Client: The target is the zinc finger CGNR domain-containing protein from Actinomycetes.

Target sequence: MLALVPVVNALDPWITQGAEPGVAPGALERLRALLNTDNRFHGVDTLAEAPAPLRALRDALRAFVVDGDPAALDDEAARRRVVLRVGPDGPRLTPADEDDDLARLLVVVLDEHREGRLQRLKACANPACQWVYYDASRNRSGRWCSMGECGDVMKARAYRARART

Starting minibinder: GISWPVKYFIKVVVKQTLMQYIAKHGVENAEELLSEETIEMLVEFLAKKLKKLIESGVPWQEIYKLIRKYIEEYAKENQ

This is the structural model for those sequences.
Amino acid sequence: MLALVPVVNALDPWITQGAEPGVAPGALERLRALLNTDNRFHGVDTLAEAPAPLRALRDALRAFVVDGDPAALDDEAARRRVVLRVGPDGPRLTPADEDDDLARLLVVVLDEHREGRLQRLKACANPACQWVYYDASRNRSGRWCSMGECGDVMKARAYRARART
Amino acid sequence: GISWPVKYFIKVVVKQTLMQYIAKHGVENAEELLSEETIEMLVEFLAKKLKKLIESGVPWQEIYKLIRKYIEEYAKENQ
């Protein structure tokens, strides 16, 4: 997305993509950027002035992606209508209401989950950080973002704990 | 060490605020305002301007508000 392209989606001004570290590929980056509007490293919620339904969807998505708790996201999905449309590239799910931008985000969540990519979004295991990053590791085994020294500090603590005998 | 995460925070707030300003006001120079050169200049300026406040422990929510205020003023004056 180039800087001069007009807002494609009414939510785009609230969802700033490309924030290092841990930028995700393709449409997954939009979801990572949404999750990181709840910036727990600095304690700032950059959606504080956004419409409440967008914040609710973000929080529900975080509960699912980070904590494995689908209940709130299922409630959000139940409020939206998506339909099957068939075009030249085959069938796809789309919002029933073309102006329902939250439903459009849910379709992205579905597509990224089916492709196995959503499962690579992780919160940094450092409790003082919790930045959401894309885990490109082969076995989805990453635990730390590359922000500052999160990985090095936590690895050193674990090593020292095991080395005590 | 702290400066690396601070610059990333400032950059996100700068980009977000510019995008929201452009969406609200419909500026003719959106490409220039959102250029990498403009954004990096604003980030470097704000990092220096806010350094003392950040080091003195001003809450990040206040830093966020100050960045937004400056960027809104910048966009208004530079279309």
């Amino acid at each position: 997305m180039l800087a001069l392209v007009p807002v494609v989606n009414a939510l785009d001004p609230w969802i700033t993509q490309g924030a290092e570290p841990g930028v995700a590929p393709g449409a997954l980056e939009r979801l990572r950027a949404l999750l990181n509007t709840d910036n727990r490293f600095h304690g700032v919620d950059t959606l504080a002035e956004a419409p409440a339904p967008l914040r609710a969807l973000r929080d529900a998505l975080r509960a699912f992606v980070v904590d494995g708790d689908p209940a709130a996201l299922d409630d959000e999905a139940a409020r939206r209508r998506v339909v099957l449309r068939v075009g030249p590239d085959g069938p796809r799910l789309t919002p029933a209401d073309e102006d329902d931008d939250l439903a459009r985000l849910l379709v992205v969540v579905l597509d990224e989950h089916r492709e196995g990519r959503l499962q690579r979004l992780k919160a940094c295991a450092n409790p003082a950080c919790q930045w959401v990053y894309y885990d490109a590791s082969r076995n989805r085994s990453g635990r730390w973002c590359s922000m500052g020294e999160c990985g090095d500090v936590m690895k050193a603590r674990a090593y020292r704990a095991r080395a005590r005998t | 060490g702290i400066s690396w995460p601070v610059k990333y925070f400032i950059k996100v707030v700068v980009k977000q605020t510019l995008m929201q300003y452009i969406a609200k006001h419909g500026v003719e120079n959106a490409e220039e305002l959102l250029s990498e050169e403009t954004i990096e200049m604003l980030v470097e300026f704000l990092a220096k301007k806010l350094k003392k406040l950040i080091e003195s422990g001003v809450p990040w929510q206040e830093i966020y508000k100050l960045i937004r205020k400056y960027i809104e003023e910048y966009a208004k004056e530079n279309q």

Consultant: All structures and binding effects here are computed, and none comes from an experiment.

Client: What do the binder swaps W4Y, E31L and W60T do?

Consultant: Predicted binding is reduced. In helix 1, Trp4 rests on target Met147, which the smaller Tyr only grazes. Leu31 in helix 2 still meets target Leu4, and Thr60 in helix 4 adds a hydrogen bond to the target's His42 backbone. But the binder shifts and its Val12 leaves target Ala19. The starting design remains our template, the best so far.

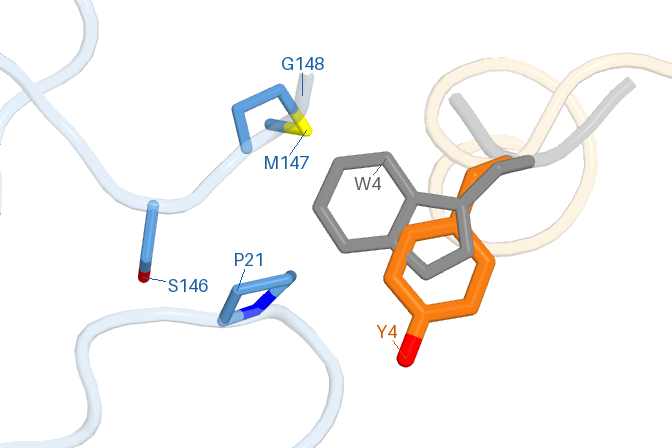
W4Y near target Pro21 and Met147, with the old side chain gray, the new one orange and target residues blue. In every panel, a dashed line is a polar contact in that particular model; some don't hold up in repeat predictions, and the text doesn't count them.

Client: What about Y8F with L34K?

Consultant: Predicted affinity is much lower, and no reliable binding arrangement emerges. Tyr8 in helix 1 lies against target Glu20 and Pro21, while Leu34 in helix 2 has no stable target contact. Removing the hydroxyl may matter, or a charge at 34 may disturb the binder's fold.

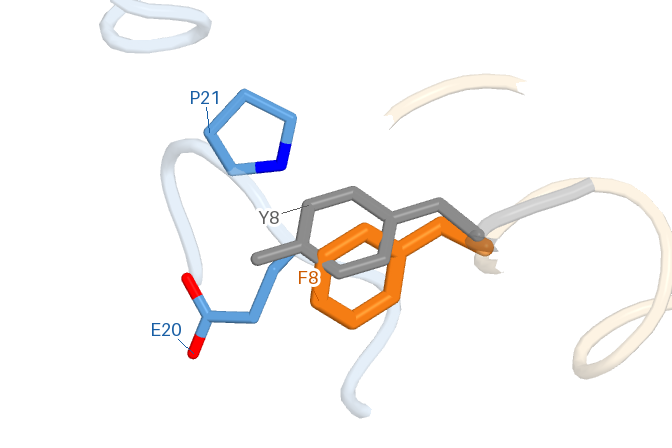
Y8F beside target Glu20 and Pro21.

Client: And Q16S with A30G?

Consultant: The predicted effect is negative. Gln16 in helix 1 hydrogen-bonds to the target's Trp14 backbone, which Ser seems too short to reach. Position 30 makes no lasting contact either way, though Gly could loosen helix 2. The binder moves, and Val12 again loses target Ala19.

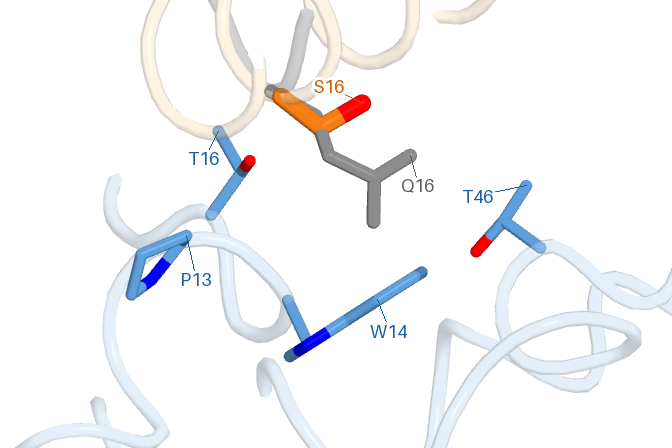
Q16S near target Pro13, Trp14 and Thr16.

Client: How does the mutant with V12A, A23P and L34F fare?

Consultant: It is a far poorer predicted binder. Shortening Val12 gives up target Ala19, and Pro23, which may distort helix 1, loses Ala23's contact with target Pro13. Phe34 stays off the interface. The binder repositions, and its Lys15 stops bonding to the target's Gln17 backbone.

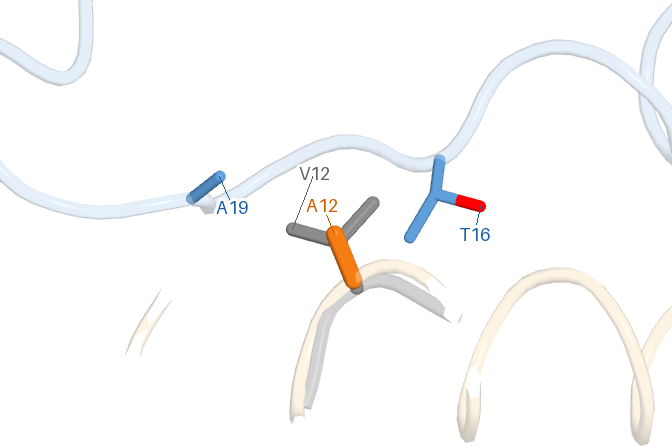
V12A beside target Thr16 and Ala19.

Client: What comes of P5K and E28Q?

Consultant: Predicted affinity is higher, so this becomes the template. Near the start of helix 1, Lys5 keeps Pro's contact with target Phe41 and trades Met147 for Glu149, whose negative charge may suit it. Binder Trp4 also gains a hydrogen bond to that glutamate. Gln28 sits in a loop off the interface, although its contribution cannot be excluded.

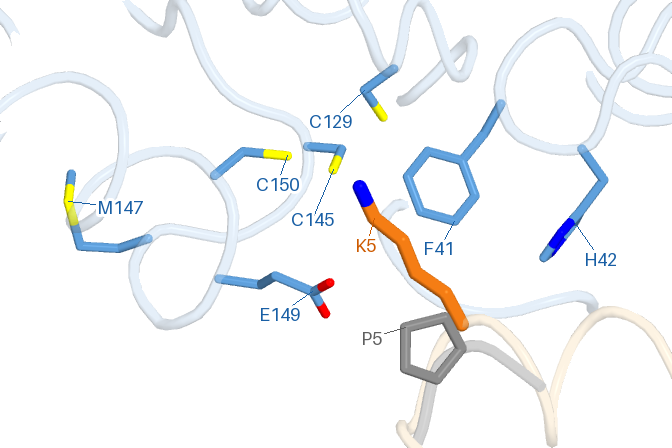
P5K among target Phe41, Met147 and Glu149.

Client: Suppose we add A30E and Q61H.

Consultant: Predicted binding is reduced. Glu30 loses Ala's faint contact with target Val5. In helix 4, Gln61 brushes target Gly43 and Val44, and His brushes only Val44. The cost may be indirect, since binder Gln20 loses its bond to the target's Pro13 backbone and Met19 leaves target Val7.

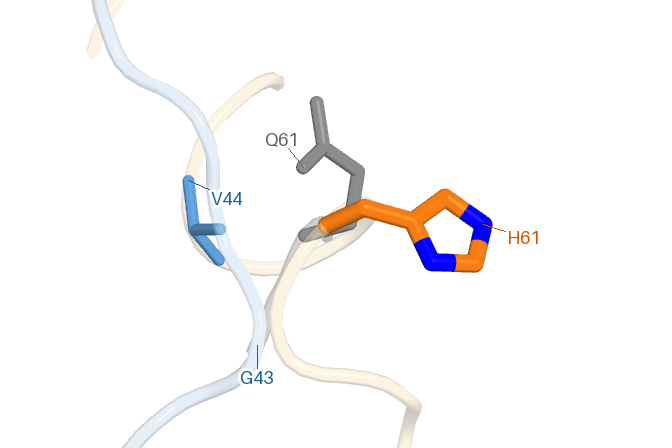
Q61H near target Gly43 and Val44.

Client: What happens with F9K and Q20N, both in helix 1?

Consultant: The predicted effect is strongly negative, with no trustworthy placement of the binder. Phe9 covers target His42 and Val44, where a charge probably fits badly. Gln20 lies against target Pro13 and Trp14 and bonds to the Pro13 backbone, perhaps beyond Asn's reach. Either swap could be responsible.

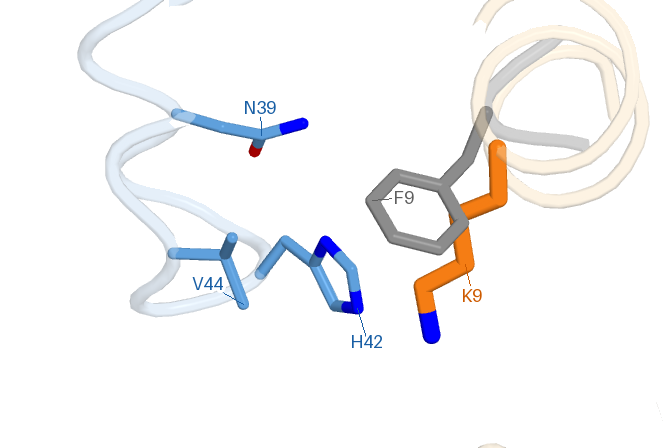
F9K beside target Asn39, His42 and Val44.

Client: And W4H with I22M?

Consultant: Predicted binding is essentially unchanged, and the template stays. Trp4 contacts target Pro21, Ser146 and Glu149, whereas His merely skims Met147 and Glu149. Position 22 in helix 1 has no regular partner on the target. The large ring at 4 appears dispensable.

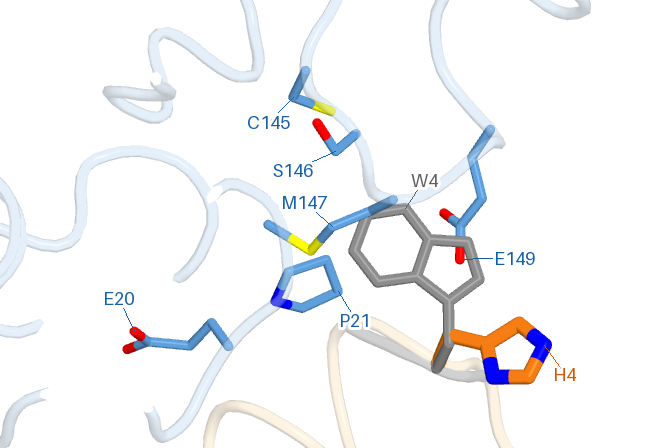
W4H near target Pro21, Ser146, Met147 and Glu149.

Client: How about W4K with V6D?

Consultant: This is a better predicted binder, and both swaps carry forward. Lys4 gives up Trp's contacts and just grazes target Met147. Further along helix 1, Asp6 turns Val's glancing contact with target His42 into a hydrogen bond, a natural pairing of carboxylate and imidazole. Binder Lys5 and Tyr8 also gain target Met147, and Phe9 gains Asn39, so the benefit may be distributed.

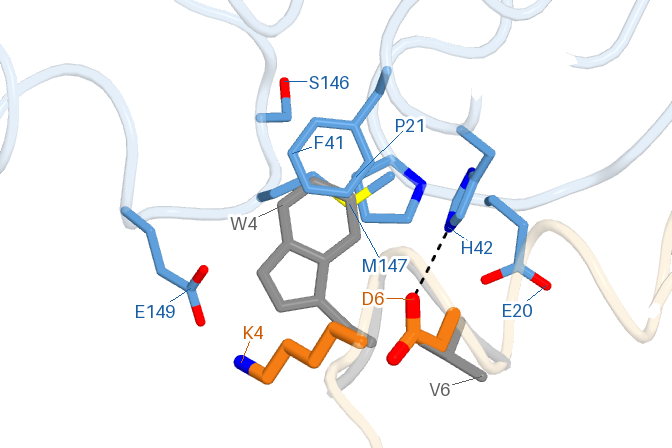
W4K and V6D near target His42, Met147 and Glu149.

Client: What do F9Q and M19N give?

Consultant: Predicted affinity is lower. Gln9 hydrogen-bonds to target Asn39 and touches Phe41, His42 and Trp131, but abandons Phe's contacts with Val44 and Thr46. In helix 1, Asn19 is looser against target Pro13 than Met is. Binder Tyr64 gains hydrogen bonds to target Asn39 and His42, yet these apparently cannot replace the lost packing.

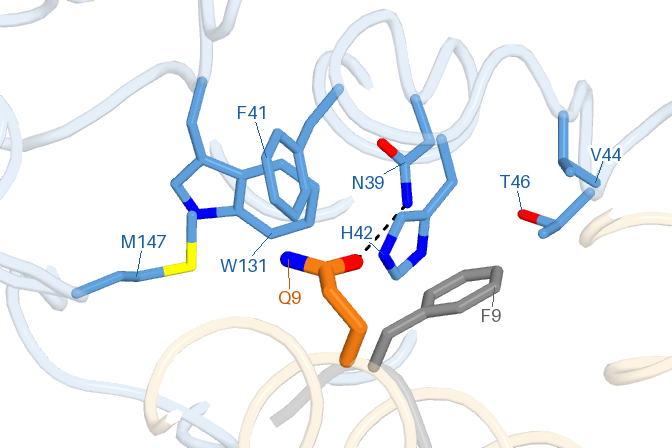
F9Q among target Asn39, His42, Val44 and Thr46.

Client: And A23K with W60Q?

Consultant: The mutant is a poorer predicted binder. Lys23 keeps target Pro13 and adds a bond to the Ala10 backbone, while Gln60, like Trp, sits against target His42. Those contacts don't explain the decline. A possible cause is binder Phe9 slipping off target Asn39 and Thr46.

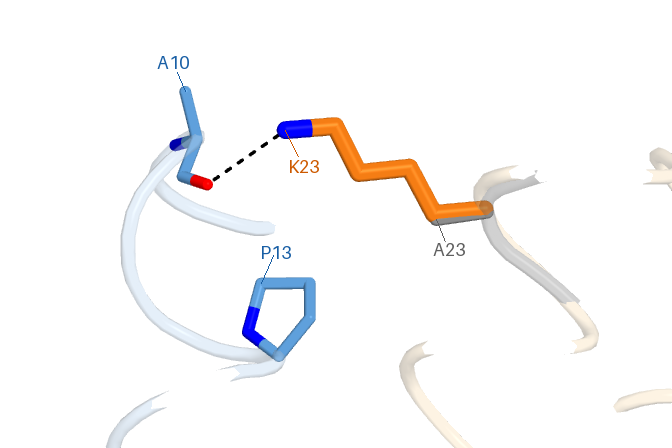
A23K beside target Ala10 and Pro13.

Client: What if we combine D6W, K11Y and W60H?

Consultant: Predicted binding stays about level, so none is kept. Trp6 packs against target His42 instead of hydrogen-bonding to it, while His60 adds bonds to that residue's side chain and backbone. Tyr11 gives helix 1 a new contact with target Ala19. These gains may offset Phe9's loss of target Asn39 and Thr46, and Lys15's loss of its bond to target Gln17.

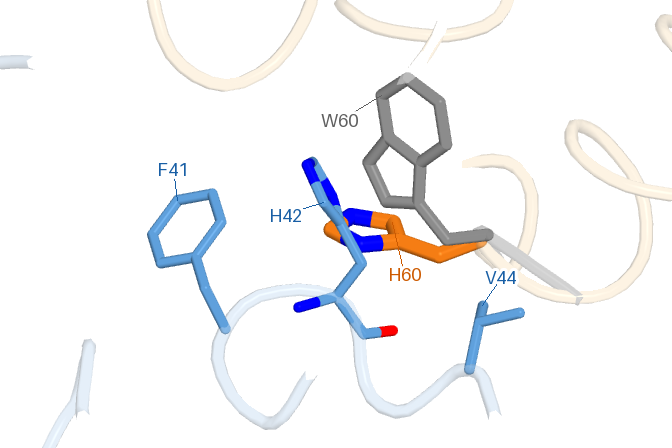
W60H near target Phe41, His42 and Val44.

Client: How do Q16I and Q61F do?

Consultant: The predicted effect is negative. Ile16 nestles against target Thr16 and Thr46, but has no polar group to bond to the Trp14 backbone as Gln does. Phe61 meets target Val44 more loosely than Gln61. Binder Phe9, Lys15 and Ala23 also lose contacts.

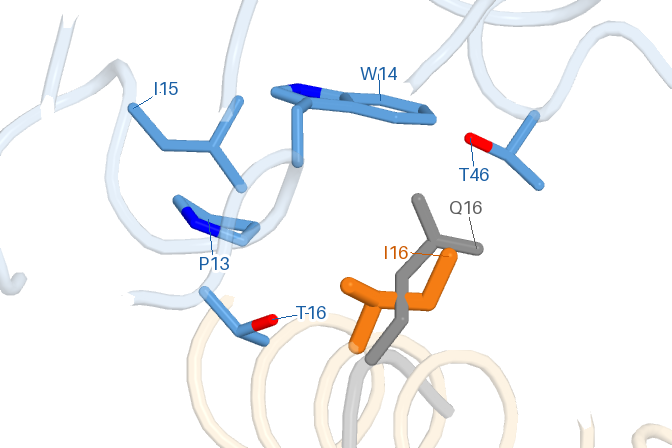
Q16I among target Trp14, Thr16 and Thr46.

Client: And F9S, Q16Y and Q61R together?

Consultant: Predicted affinity is far lower. Ser9 hydrogen-bonds to target Asn39 and His42 but offers none of Phe's broad packing. Tyr16 leans on target Pro13 without the Trp14 bond, and Arg61 scarcely reaches target Val44. The binder shifts, plausibly because two anchors change at once.

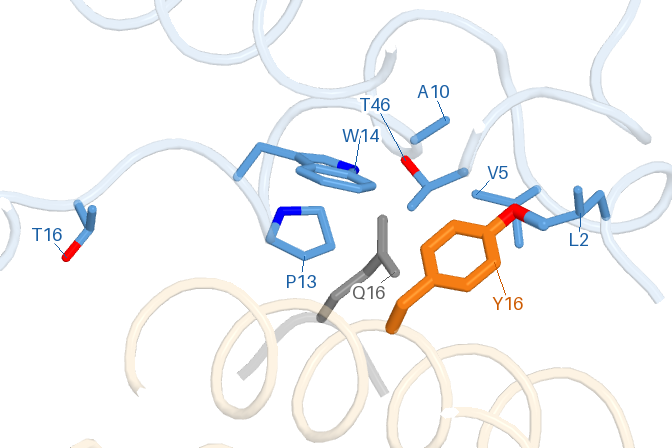
Q16Y near target Pro13, Trp14 and Thr16.

Client: What is the effect of K4Y with K5R?

Consultant: Predicted binding hardly changes. Tyr4 settles on target Pro21 and Met147, where Lys has little contact. Arg5 retains target Phe41 and Met147 and adds His42. The extra contact brings no clear benefit, so both lysines stay.

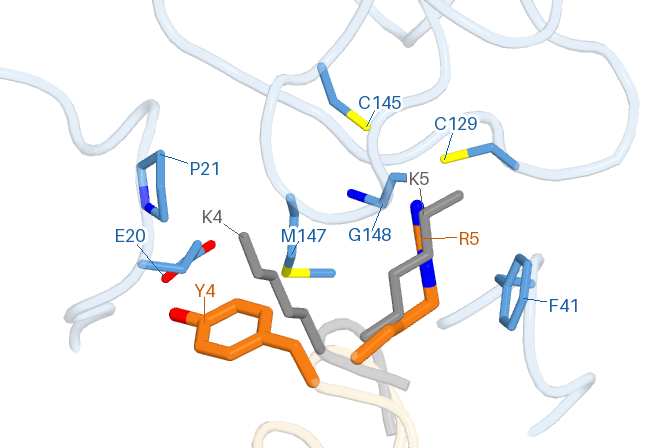
K4Y and K5R near target Pro21, Phe41 and Met147.

Client: And K4R with K5R?

Consultant: The predicted effect is roughly neutral, leaving the template as it is. Arg4 forms a salt bridge with target Glu149, and Arg5 extends Lys5's contacts to target His42 and Cys129. If the salt bridge is exposed, competition from water could explain its small return.

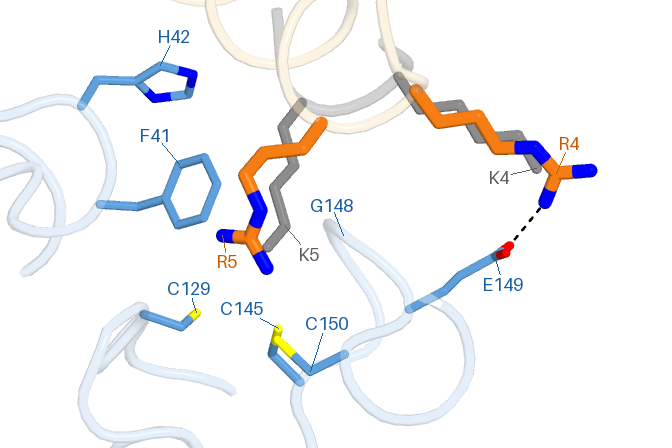
K4R and K5R near target Phe41, Cys129 and Glu149.

Client: What about Y8E, M19N and Q61K?

Consultant: Predicted binding is improved, and all three are kept. Glu8 gives up Tyr's contact with target Met147, but lies along Ala19 and Glu20 and hydrogen-bonds to the Glu20 backbone. Asn19 holds target Pro13 as Met does, while Lys61 has a lighter touch on target Val44 than Gln. Binder Lys5 loses target Met147, and Lys15 loses its bond to target Gln17. The new backbone bond may help, but no swap is tested alone.

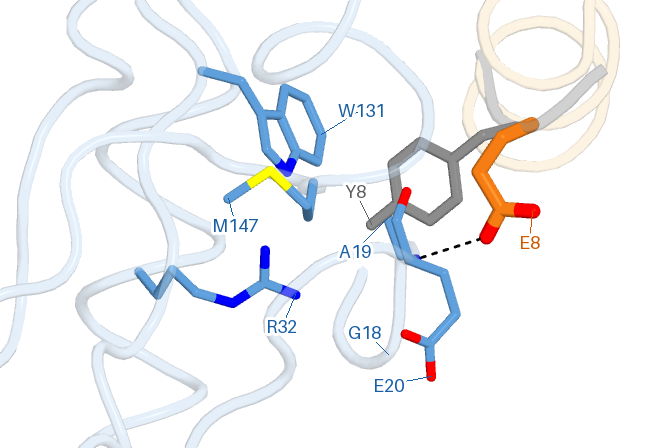
Y8E beside target Gly18, Ala19 and Glu20.

Client: Which design is best overall?

Consultant: That mutant, which carries W4K, P5K, V6D, Y8E, M19N, E28Q and Q61K. It is a far better predicted binder than the start, with a confidently modelled interface.

Final sequence: GISKKDKEFIKVVVKQTLNQYIAKHGVQNAEELLSEETIEMLVEFLAKKLKKLIESGVPWKEIYKLIRKYIEEYAKENQ

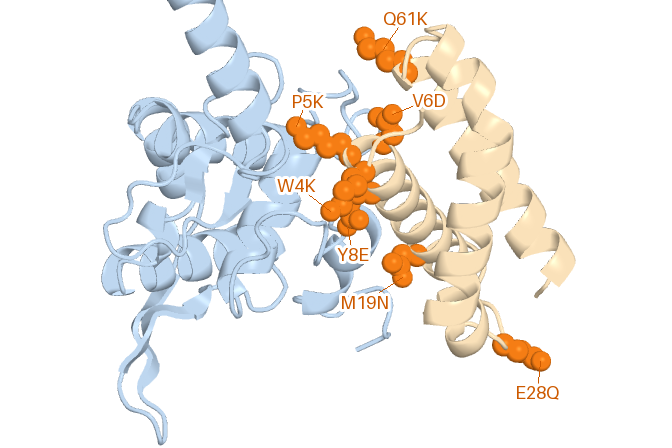
The final complex, with the target pale blue, the binder pale orange and side chains that differ from the start as orange spheres.

Client: So what does this target want from a binder?

Consultant: The predictions favor an interface carried by helix 1, supported by Trp60 and Tyr64 in helix 4. Binder Phe9 supplies a broad nonpolar face for target Asn39, His42, Val44 and Thr46. Gln16 and Gln20 provide long polar side chains that reach the target's Trp14 and Pro13 backbones, with Val12 and Ala23 packing alongside. Near the helix's start, the best design pairs Lys5 with target Phe41 and Glu149, Asp6 with target His42, and Glu8 with the target's Glu20 backbone. Position 4 accepts varied side chains.

Because the swaps come in groups, individual roles are inferences. Still, the predictions argue against polar replacements for Phe9, swapping either anchoring glutamine, proline at 23 and changing Leu34. They also suggest that extra hydrogen bonds are a poor trade for loosening Phe9's packing.